User: What surface of the target does this minibinder cover? The target is a bacterial SCP2 domain-containing protein.

Target sequence: MEFTALLSFLVSIFDGAAKTNENFKKFLMGHECAIVIKTKDNKLGKRFIFKGGQFSADDALSDFDAAMVWSDETTAFNGMKDGEEGIKRALQNHFVSIDGKVHDFTWFGAVLKFCTT

Starting binder, 66 residues: SLEATIATVRYAAYSVYHKFRRGEGGKTREETLEILDEHESVLIKVFGDDPRIREVFDRFKKLVRQ

Co-folded model of the target and the binder:
């Protein structure tokens, strides 16, 4: 599935950056949170964990500070592949919603931007 | 920018390779190569097909095969 493959790819990006990029390591020291990206039906997703300047991920879809909840996997892939602008459009069009703390979601956006632009 | 794209590509490929060599996650060599192929496929869909992107993955696949 394209959405599941994209989430796995994001895990690898963040893991690789956390292991090799000293500026990213410093950036991670500034905040702690757990972020879930999932489909509304709770069948597909990933939890991204930022703690103690480190990154890890697992398949839990609960116990998060913020969650990106996508209408379905096709909509999720199409929105996320376009980065920040794709996510903004998806929010405007109600294809994705945010569950939880807006500050932690904004932080996660900064993480993504750091590693992909 | 291409530099940011290549850095992103290298982060992902390095992570997969590093986990394989450290024994993290219990993936076989064959499973590791499949993950690299999957990442390459996603990358092409996200950033477009570029021979420099493919070259990064080809290098890491070679390292995994050793």
């Amino acid at each position: 599935m394209e959405f599941t493959a994209l989430l796995s790819f994001l895990v690898s990006i963040f893991d690789g950056a956390a292991k090799t990029n000293e500026n990213f390591k410093k950036f991670l020291m500034g905040h702690e949170c757990a972020i879930v990206i999932k489909t509304k039906d709770n069948k597909l997703g990933k939890r991204f964990i930022f703690k103690g300047g480190q990154f890890s991920a697992d398949d839990a879809l609960s116990d998060f500070d913020a969650a990106m909840v996508w209408s379905d996997e096709t909509t999720a892939f199409n929105g996320m592949k376009d980065g920040e602008e794709g996510i903004k459009r998806a929010l405007q069009n109600h294809f994705v919603s945010i569950d939880g703390k807006v500050h932690d979601f904004t932080w996660f956006g900064a993480v993504l931007k750091f590693c992909t632009t | 920018s291409l530099e940011a794209t290549i850095a992103t590509v290298r982060y992902a490929a390095y992570s997969v390779y590093h986990k394989f060599r450290r024994g993290e996650g219990g993936k076989t060599r064959e499973e590791t190569l499949e993950i690299l192929d999957e990442h390459e496929s996603v990358l092409i869909k996200v950033f477009g097909d570029d021979p420099r992107i493919r070259e990064v993955f080809d290098r890491f696949k070679k390292l995994v095969r050793q």

Reply: It covers a mostly helical surface, running from the target's Glu2 to Asn21 and taking in Phe77, Lys81 and the C-terminal end. Hydrophobic side chains there, such as Phe9 and Ile13, lie alongside polar ones, such as Ser12, Asp15 and Lys19. Two binder helices and the loop between them meet this surface. All the structures and binding outcomes here are computed, not measured.

User: Call the best design so far the template, beginning with this one. Is binding gained or reduced with the binder edits Thr8Val + Ser15Tyr?

Reply: Greatly reduced, by prediction. Binder Thr8 rests against target Ile13 and hydrogen-bonds to the backbone of target Cys115, while binder Ser15 hydrogen-bonds to target Asp15. Valine has no hydroxyl, and tyrosine may be too bulky for serine's place. The mutant cannot be placed reliably on the target, and either edit could be responsible.

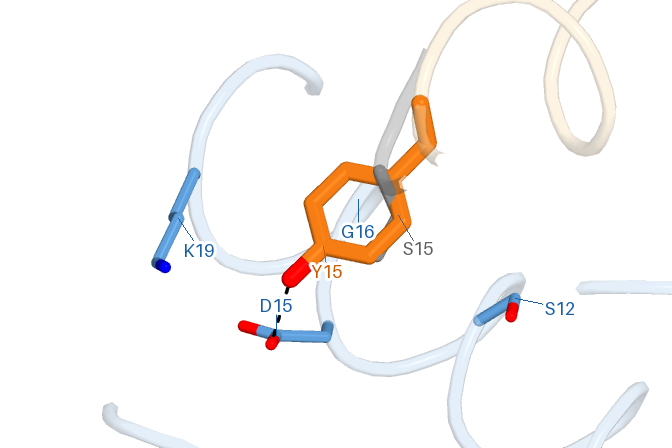
Ser15Tyr, with the old side chain in gray, the new one in orange and target Ser12, Asp15, Gly16 and Lys19 in blue. In every panel, a dashed line is a polar contact in that particular model; the text goes by what most predictions agree on, which may be fewer bonds.

User: Should the Tyr14Arg mutant bind worse than the template?

Reply: Yes, it is predicted to bind far worse. Tyr14, on the binder's first helix, lies against target Thr20, and no dependable complex emerges with arginine. A flexible cation probably replaces the ring poorly, especially near target Lys19.

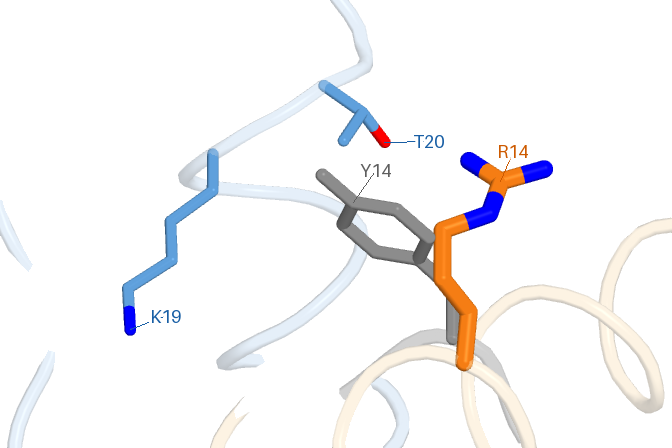
Tyr14Arg beside target Lys19 and Thr20.

User: Does Glu24Arg bind less or more avidly than the template?

Reply: Less avidly, in the model. Glu24, in the binder's loop, forms a salt bridge with target Lys19, whereas arginine finds no lasting partner. Binder Tyr14 picks up a contact with that lysine, but this apparently does not make up for the lost charge pair.

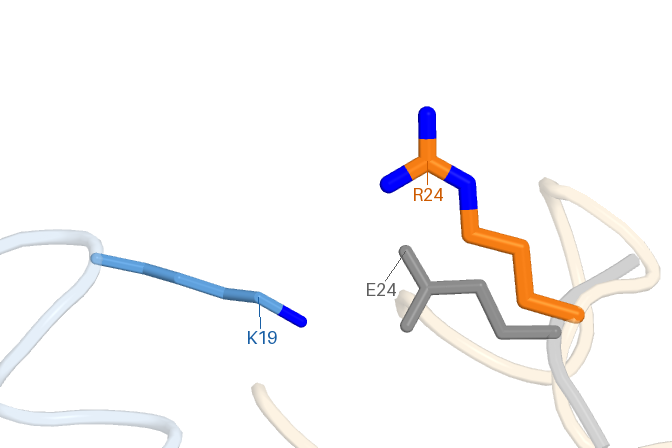
Glu24Arg with target Lys19.

User: Is binding gained or reduced with Glu38Phe?

Reply: Predicted binding is sharply reduced. Glu38, on the binder's second helix, sits against target Ala5. A rigid ring may not fit where the helices meet, though the mutant's placement is too uncertain to show this.

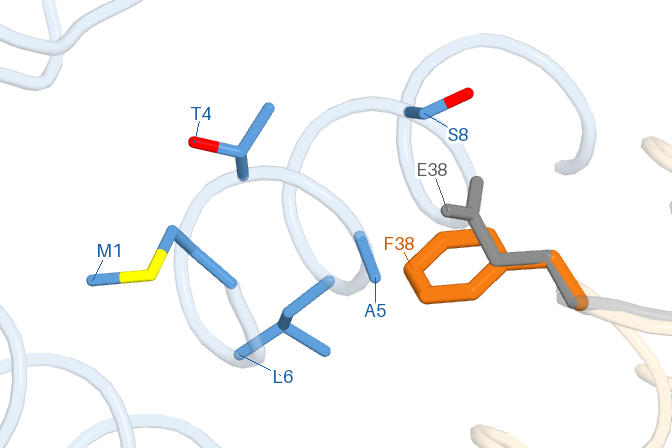
Glu38Phe laid onto the earlier design's pose, near target Thr4, Ala5, Leu6 and Ser8.

User: Would you expect Ala7Arg + Tyr11Ile to bind worse than the template?

Reply: No, it is expected to bind better, and it becomes the template. Binder Ala7 has no steady contact, but arginine reaches the backbone of target Thr117 with a hydrogen bond. Binder Tyr11 covers target Ile13, Gly16, Ala17 and Asn21, of which isoleucine keeps only Gly16. Elsewhere, binder Val42 and Val46 gain contact with target Phe77, and binder His18 loses its hydrogen bond to target Lys19. The arginine's bond may outweigh the losses, but neither edit is tested alone.

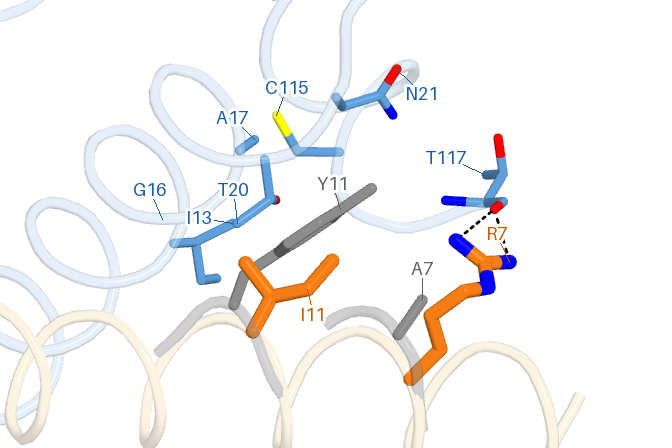
Ala7Arg + Tyr11Ile among target Ile13, Gly16, Ala17, Asn21 and Thr117.

User: Is Val16Ser a less or more avid binder than this new template?

Reply: Far less avid, the prediction says. Binder Val16 only grazes target Ser12, and the mutant has no trustworthy bound arrangement, so the contacts do not explain the drop. Valine may help the binder's own helices hold together in a way that small, polar serine cannot.

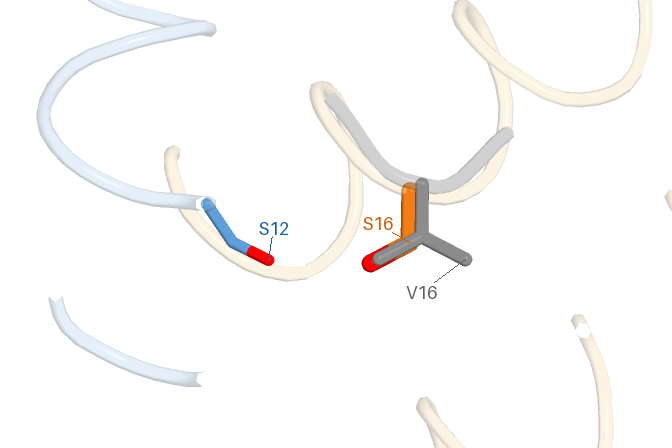
Val16Ser next to target Ser12.

User: Does Val42Ala gain or lose binding?

Reply: It loses a great deal, as modelled. Val42, on the binder's second helix, nestles against target Ala5, Leu6 and Phe77, while alanine merely brushes Ala5. Removing the branched side chain probably leaves this hydrophobic patch underfilled.

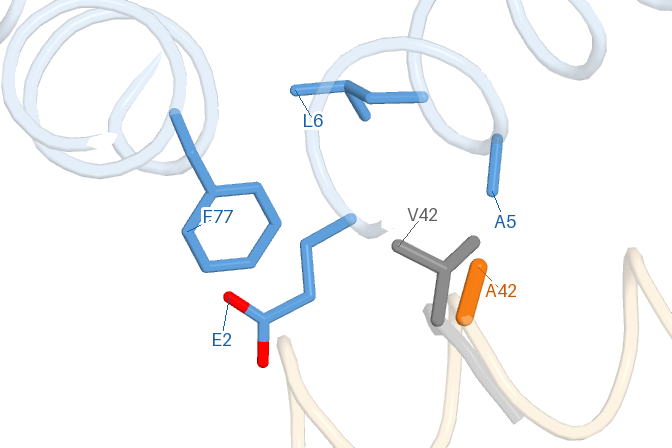
Val42Ala with target Glu2, Ala5, Leu6 and Phe77.

User: Should Arg22Thr bind worse than the template?

Reply: No, better by prediction, so the edit is carried forward. Neither side chain at this position on the binder's first helix keeps a contact with the target, which leaves the gain unexplained by the interface.

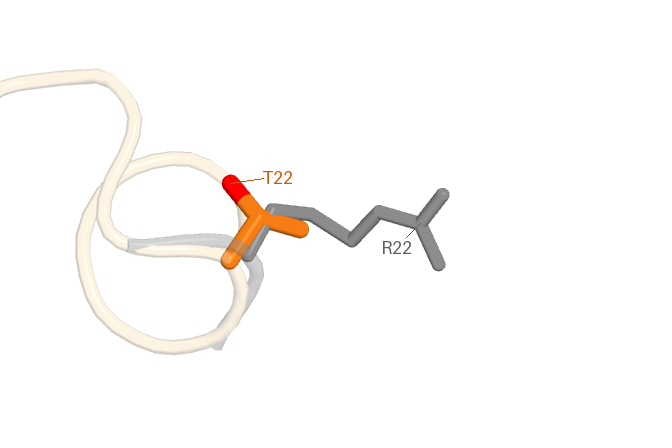
Arg22Thr, with no target residue close enough to be drawn.

User: Does Arg7Leu + Val46Gly bind less or more avidly?

Reply: Much less avidly, as computed. In the current template, binder Arg7 only skims target Thr117, and binder Val46 leans on target Phe77 and Lys81. Leucine's side chain cannot hydrogen-bond, and glycine gives up packing and tends to loosen a helix. The mutant has no reliable placement, and each edit's share is unknown.

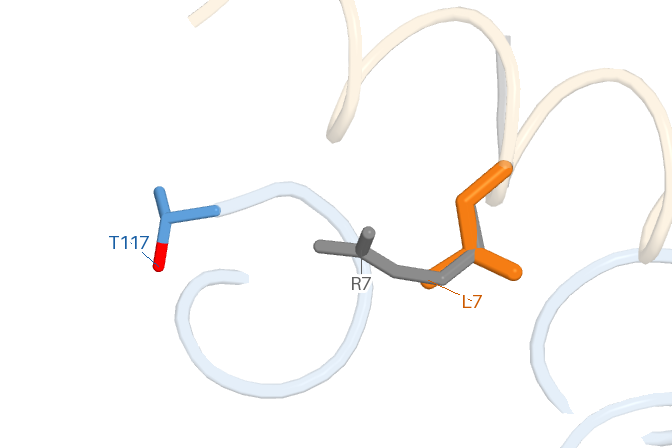
Arg7Leu laid onto the earlier design's pose, beside target Thr117.

User: Is binding gained or reduced with Ala4Gly + Glu38Asp?

Reply: Reduced, in the prediction. Binder Ala4 touches target Thr117, a contact that glycine gives up. Binder Glu38 lies against target Ala5, which the shorter aspartate hardly reaches. Both edits trim packing, so either may contribute.

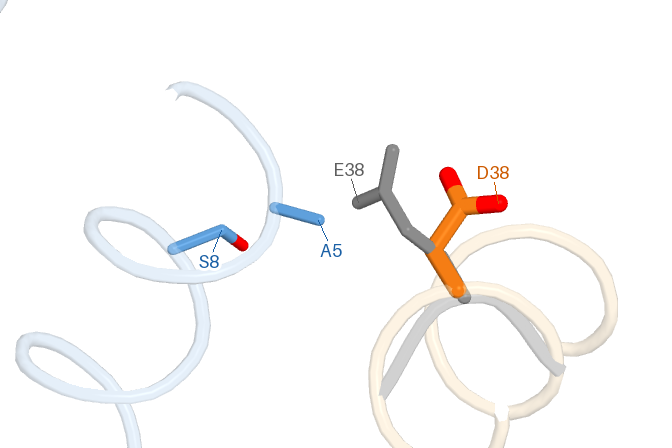
Glu38Asp near target Ala5 and Ser8.

User: Should Ile11Pro + Ala12Leu fare worse than the template?

Reply: Yes, its predicted binding is far worse. Binder Ile11 lies on target Gly16 and Ala17, and binder Ala12 tucks among target Phe9, Ser12 and Ile13. No convincing complex emerges for the mutant. Proline probably disrupts the first helix, and leucine may overfill the space around alanine's methyl group.

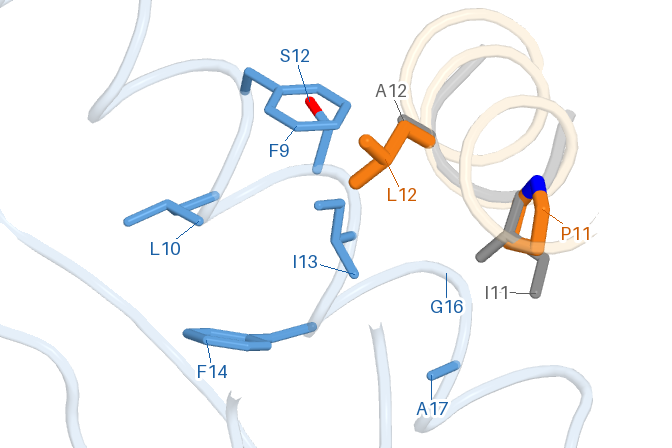
Ile11Pro + Ala12Leu laid onto the earlier design's pose, with target Phe9, Ser12, Ile13, Gly16 and Ala17.

User: Does Ile11Ser + Tyr14Leu hold the target less or more avidly?

Reply: Far less avidly, by the model. Serine trades isoleucine's packing against target Gly16 and Ala17 for a hydrogen bond to the Ala17 backbone. Leucine scarcely reaches target Thr20, where the tyrosine rests, and binder Val42 loses target Phe77. The new hydrogen bond seems a poor exchange for so much packing.

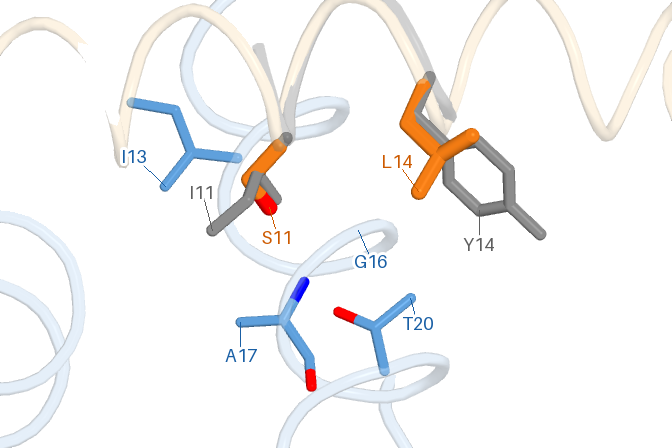
Ile11Ser + Tyr14Leu facing target Ile13, Gly16, Ala17 and Thr20.

User: Is binding gained or reduced with Ile11Tyr + Leu43Ala?

Reply: Gained, by prediction, and this mutant becomes the template. Back at binder position 11, tyrosine keeps target Gly16 and Ala17, adds Ile13 and Asn21, and hydrogen-bonds to Asn21. Binder Ala43 still meets target Phe9, as leucine does. The second helix's contacts also shift: binder Val42 trades target Phe77 for Phe9, and binder Lys45 replaces Val46 against target Phe77. Broader coverage by the ring, a better-seated helix or both could explain the gain.

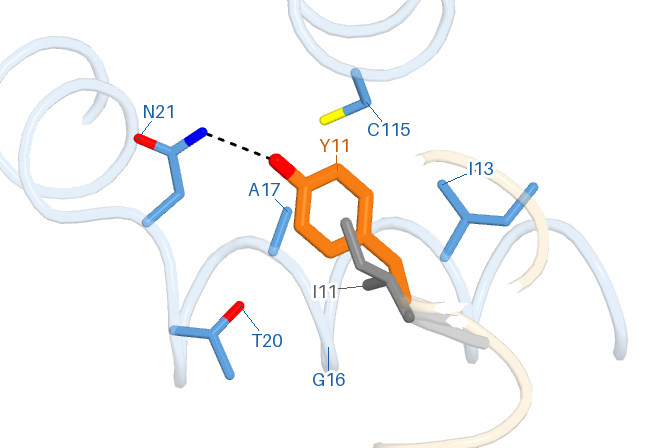
Ile11Tyr among target Ile13, Gly16, Ala17, Thr20 and Asn21.

User: Should Ala12Trp + Glu38Phe bind worse than that template?

Reply: Yes, it is expected to bind far worse. Tryptophan puts a very large ring where binder Ala12 fits against target Phe9, Ser12 and Ile13, and phenylalanine puts another by target Ala5. Crowding is plausible, but the mutant's position is unresolved. Glu38Phe alone is already very damaging in an earlier template, so tryptophan's part is unclear.

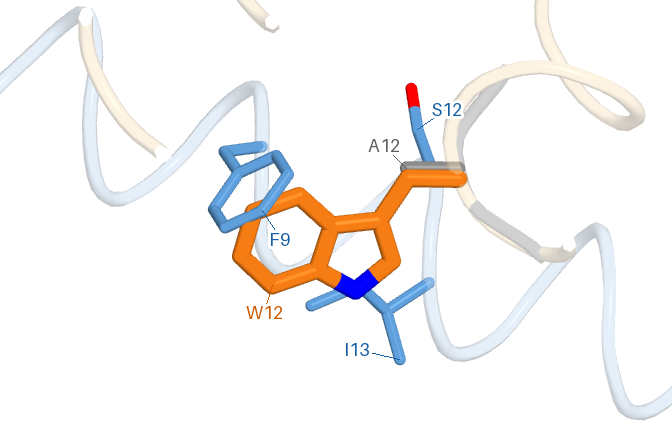
Ala12Trp laid onto the earlier design's pose, against target Phe9, Ser12 and Ile13.

User: Is Ala12His + Ala43Val less or more avid than the template?

Reply: Much less avid, as predicted. Both binder alanines touch target Phe9, and with both enlarged the model cannot settle on a complex. Position 43 accommodates the larger leucine in earlier templates, so histidine is the likelier cause, though that is an inference.

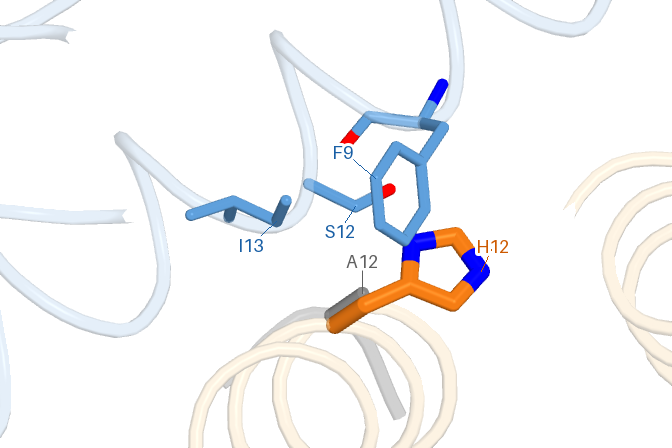
Ala12His with target Phe9, Ser12 and Ile13.

User: Is binding gained or reduced with Lys19Arg on the binder?

Reply: Neither; predicted binding is about the same, and the template stays. Lysine and arginine alike make only glancing contact with target Asp15 and the target's own Lys19. Keeping the charge at such a marginal position seems to change little.

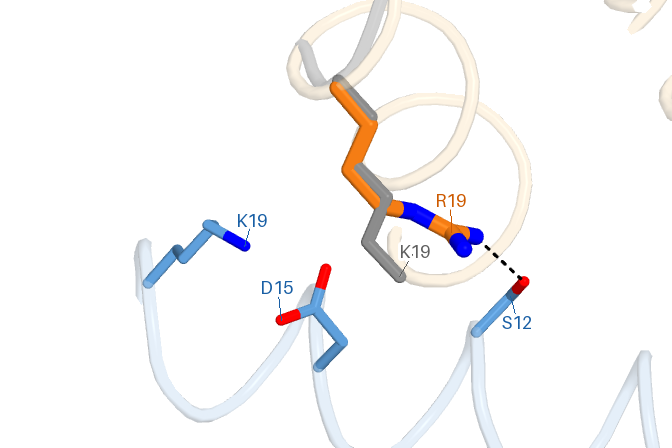
Binder Lys19Arg near target Ser12, Asp15 and Lys19.

User: Should Ile6Leu + Tyr11Asn bind worse than the template?

Reply: No, about the same in the model, so neither edit is kept. Binder position 6 has no steady target contact either way. Asparagine gives up tyrosine's contacts with target Ile13, Ala17 and Asn21, but keeps Gly16 and hydrogen-bonds to Thr20. Binder Tyr14 also gains contact with target Lys19, and these additions may offset the lost ring.

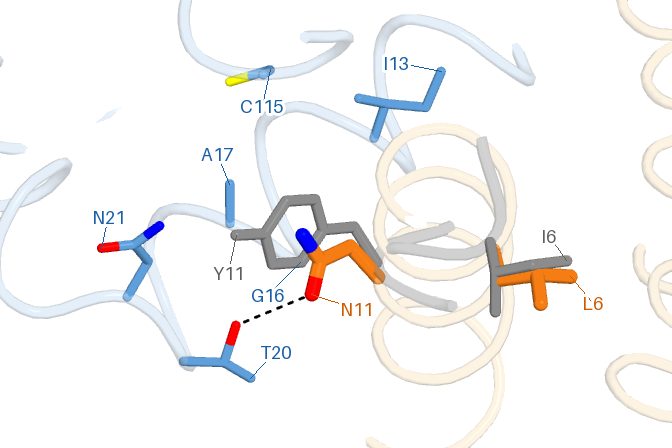
Ile6Leu + Tyr11Asn with target Ile13, Gly16, Ala17, Thr20 and Asn21.

User: Does Tyr14Phe + Lys45Ala bind less or more avidly?

Reply: About equally, by prediction, and the template is unchanged. Phenylalanine rests on target Thr20 as tyrosine does, suggesting that the hydroxyl is dispensable. Alanine loses binder Lys45's salt bridge to target Glu2 and most of its contact with target Phe77. Those contacts appear to matter little, unless the two edits offset each other.

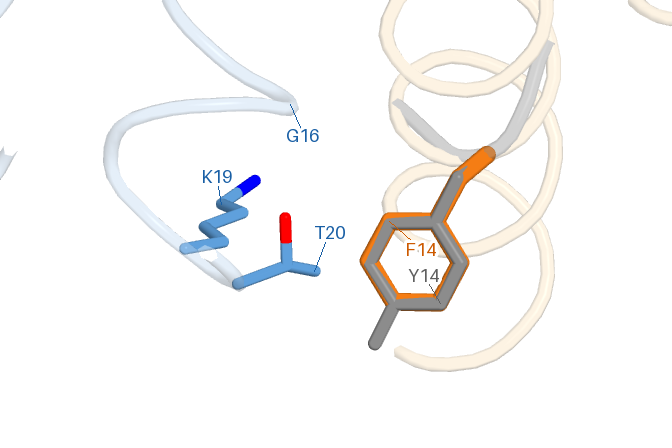
Tyr14Phe beside target Gly16, Lys19 and Thr20.

User: Which design ranks best overall?

Reply: The one carrying Ala7Arg + Arg22Thr + Leu43Ala, with tyrosine at position 11 as at the start. It is predicted to bind far better than the starting design, and its interface is modelled with confidence.

Final sequence: SLEATIRTVRYAAYSVYHKFRTGEGGKTREETLEILDEHESVAIKVFGDDPRIREVFDRFKKLVRQ

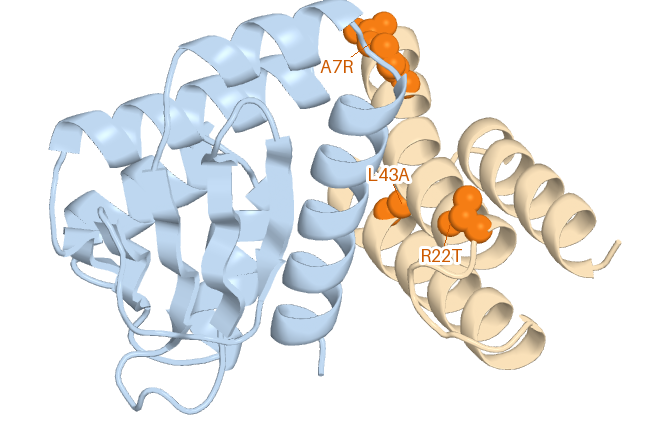
The whole final complex, with the target in pale blue, the binder in pale orange and the side chains that differ from the start as orange spheres.

User: What does this target want from a binder?

Reply: The predictions favor close packing around target Phe9, Ser12 and Ile13. On the binder's first helix, that means a small alanine at 12, flanked by Thr8 and Ser15, which hydrogen-bond to target Cys115 and Asp15. An aromatic ring at 14 suits target Thr20, and Arg7 can reach the backbone of target Thr117. Position 11 is more tolerant: tyrosine covers the most, but isoleucine and asparagine also appear in well-ranked designs.

In the binder's loop, the predictions favor acidic Glu24 opposite target Lys19. On its second helix, they favor Glu38 against target Ala5, hydrophobic Val42 against target Ala5, Leu6 and Phe9, and Ala43 in combination with Tyr11. Binder His39 hydrogen-bonds to target Ser12, though no mutant tests it. Binder Val16 and Thr22 are also favored despite little or no target contact.

They argue against arginine at binder positions 14 or 24, a bulky ring at 38, and shrinking Val16 or Val42. On the evidence of paired edits only, they also disfavor larger side chains at 12 or 15, and proline or glycine in the helices that meet the target.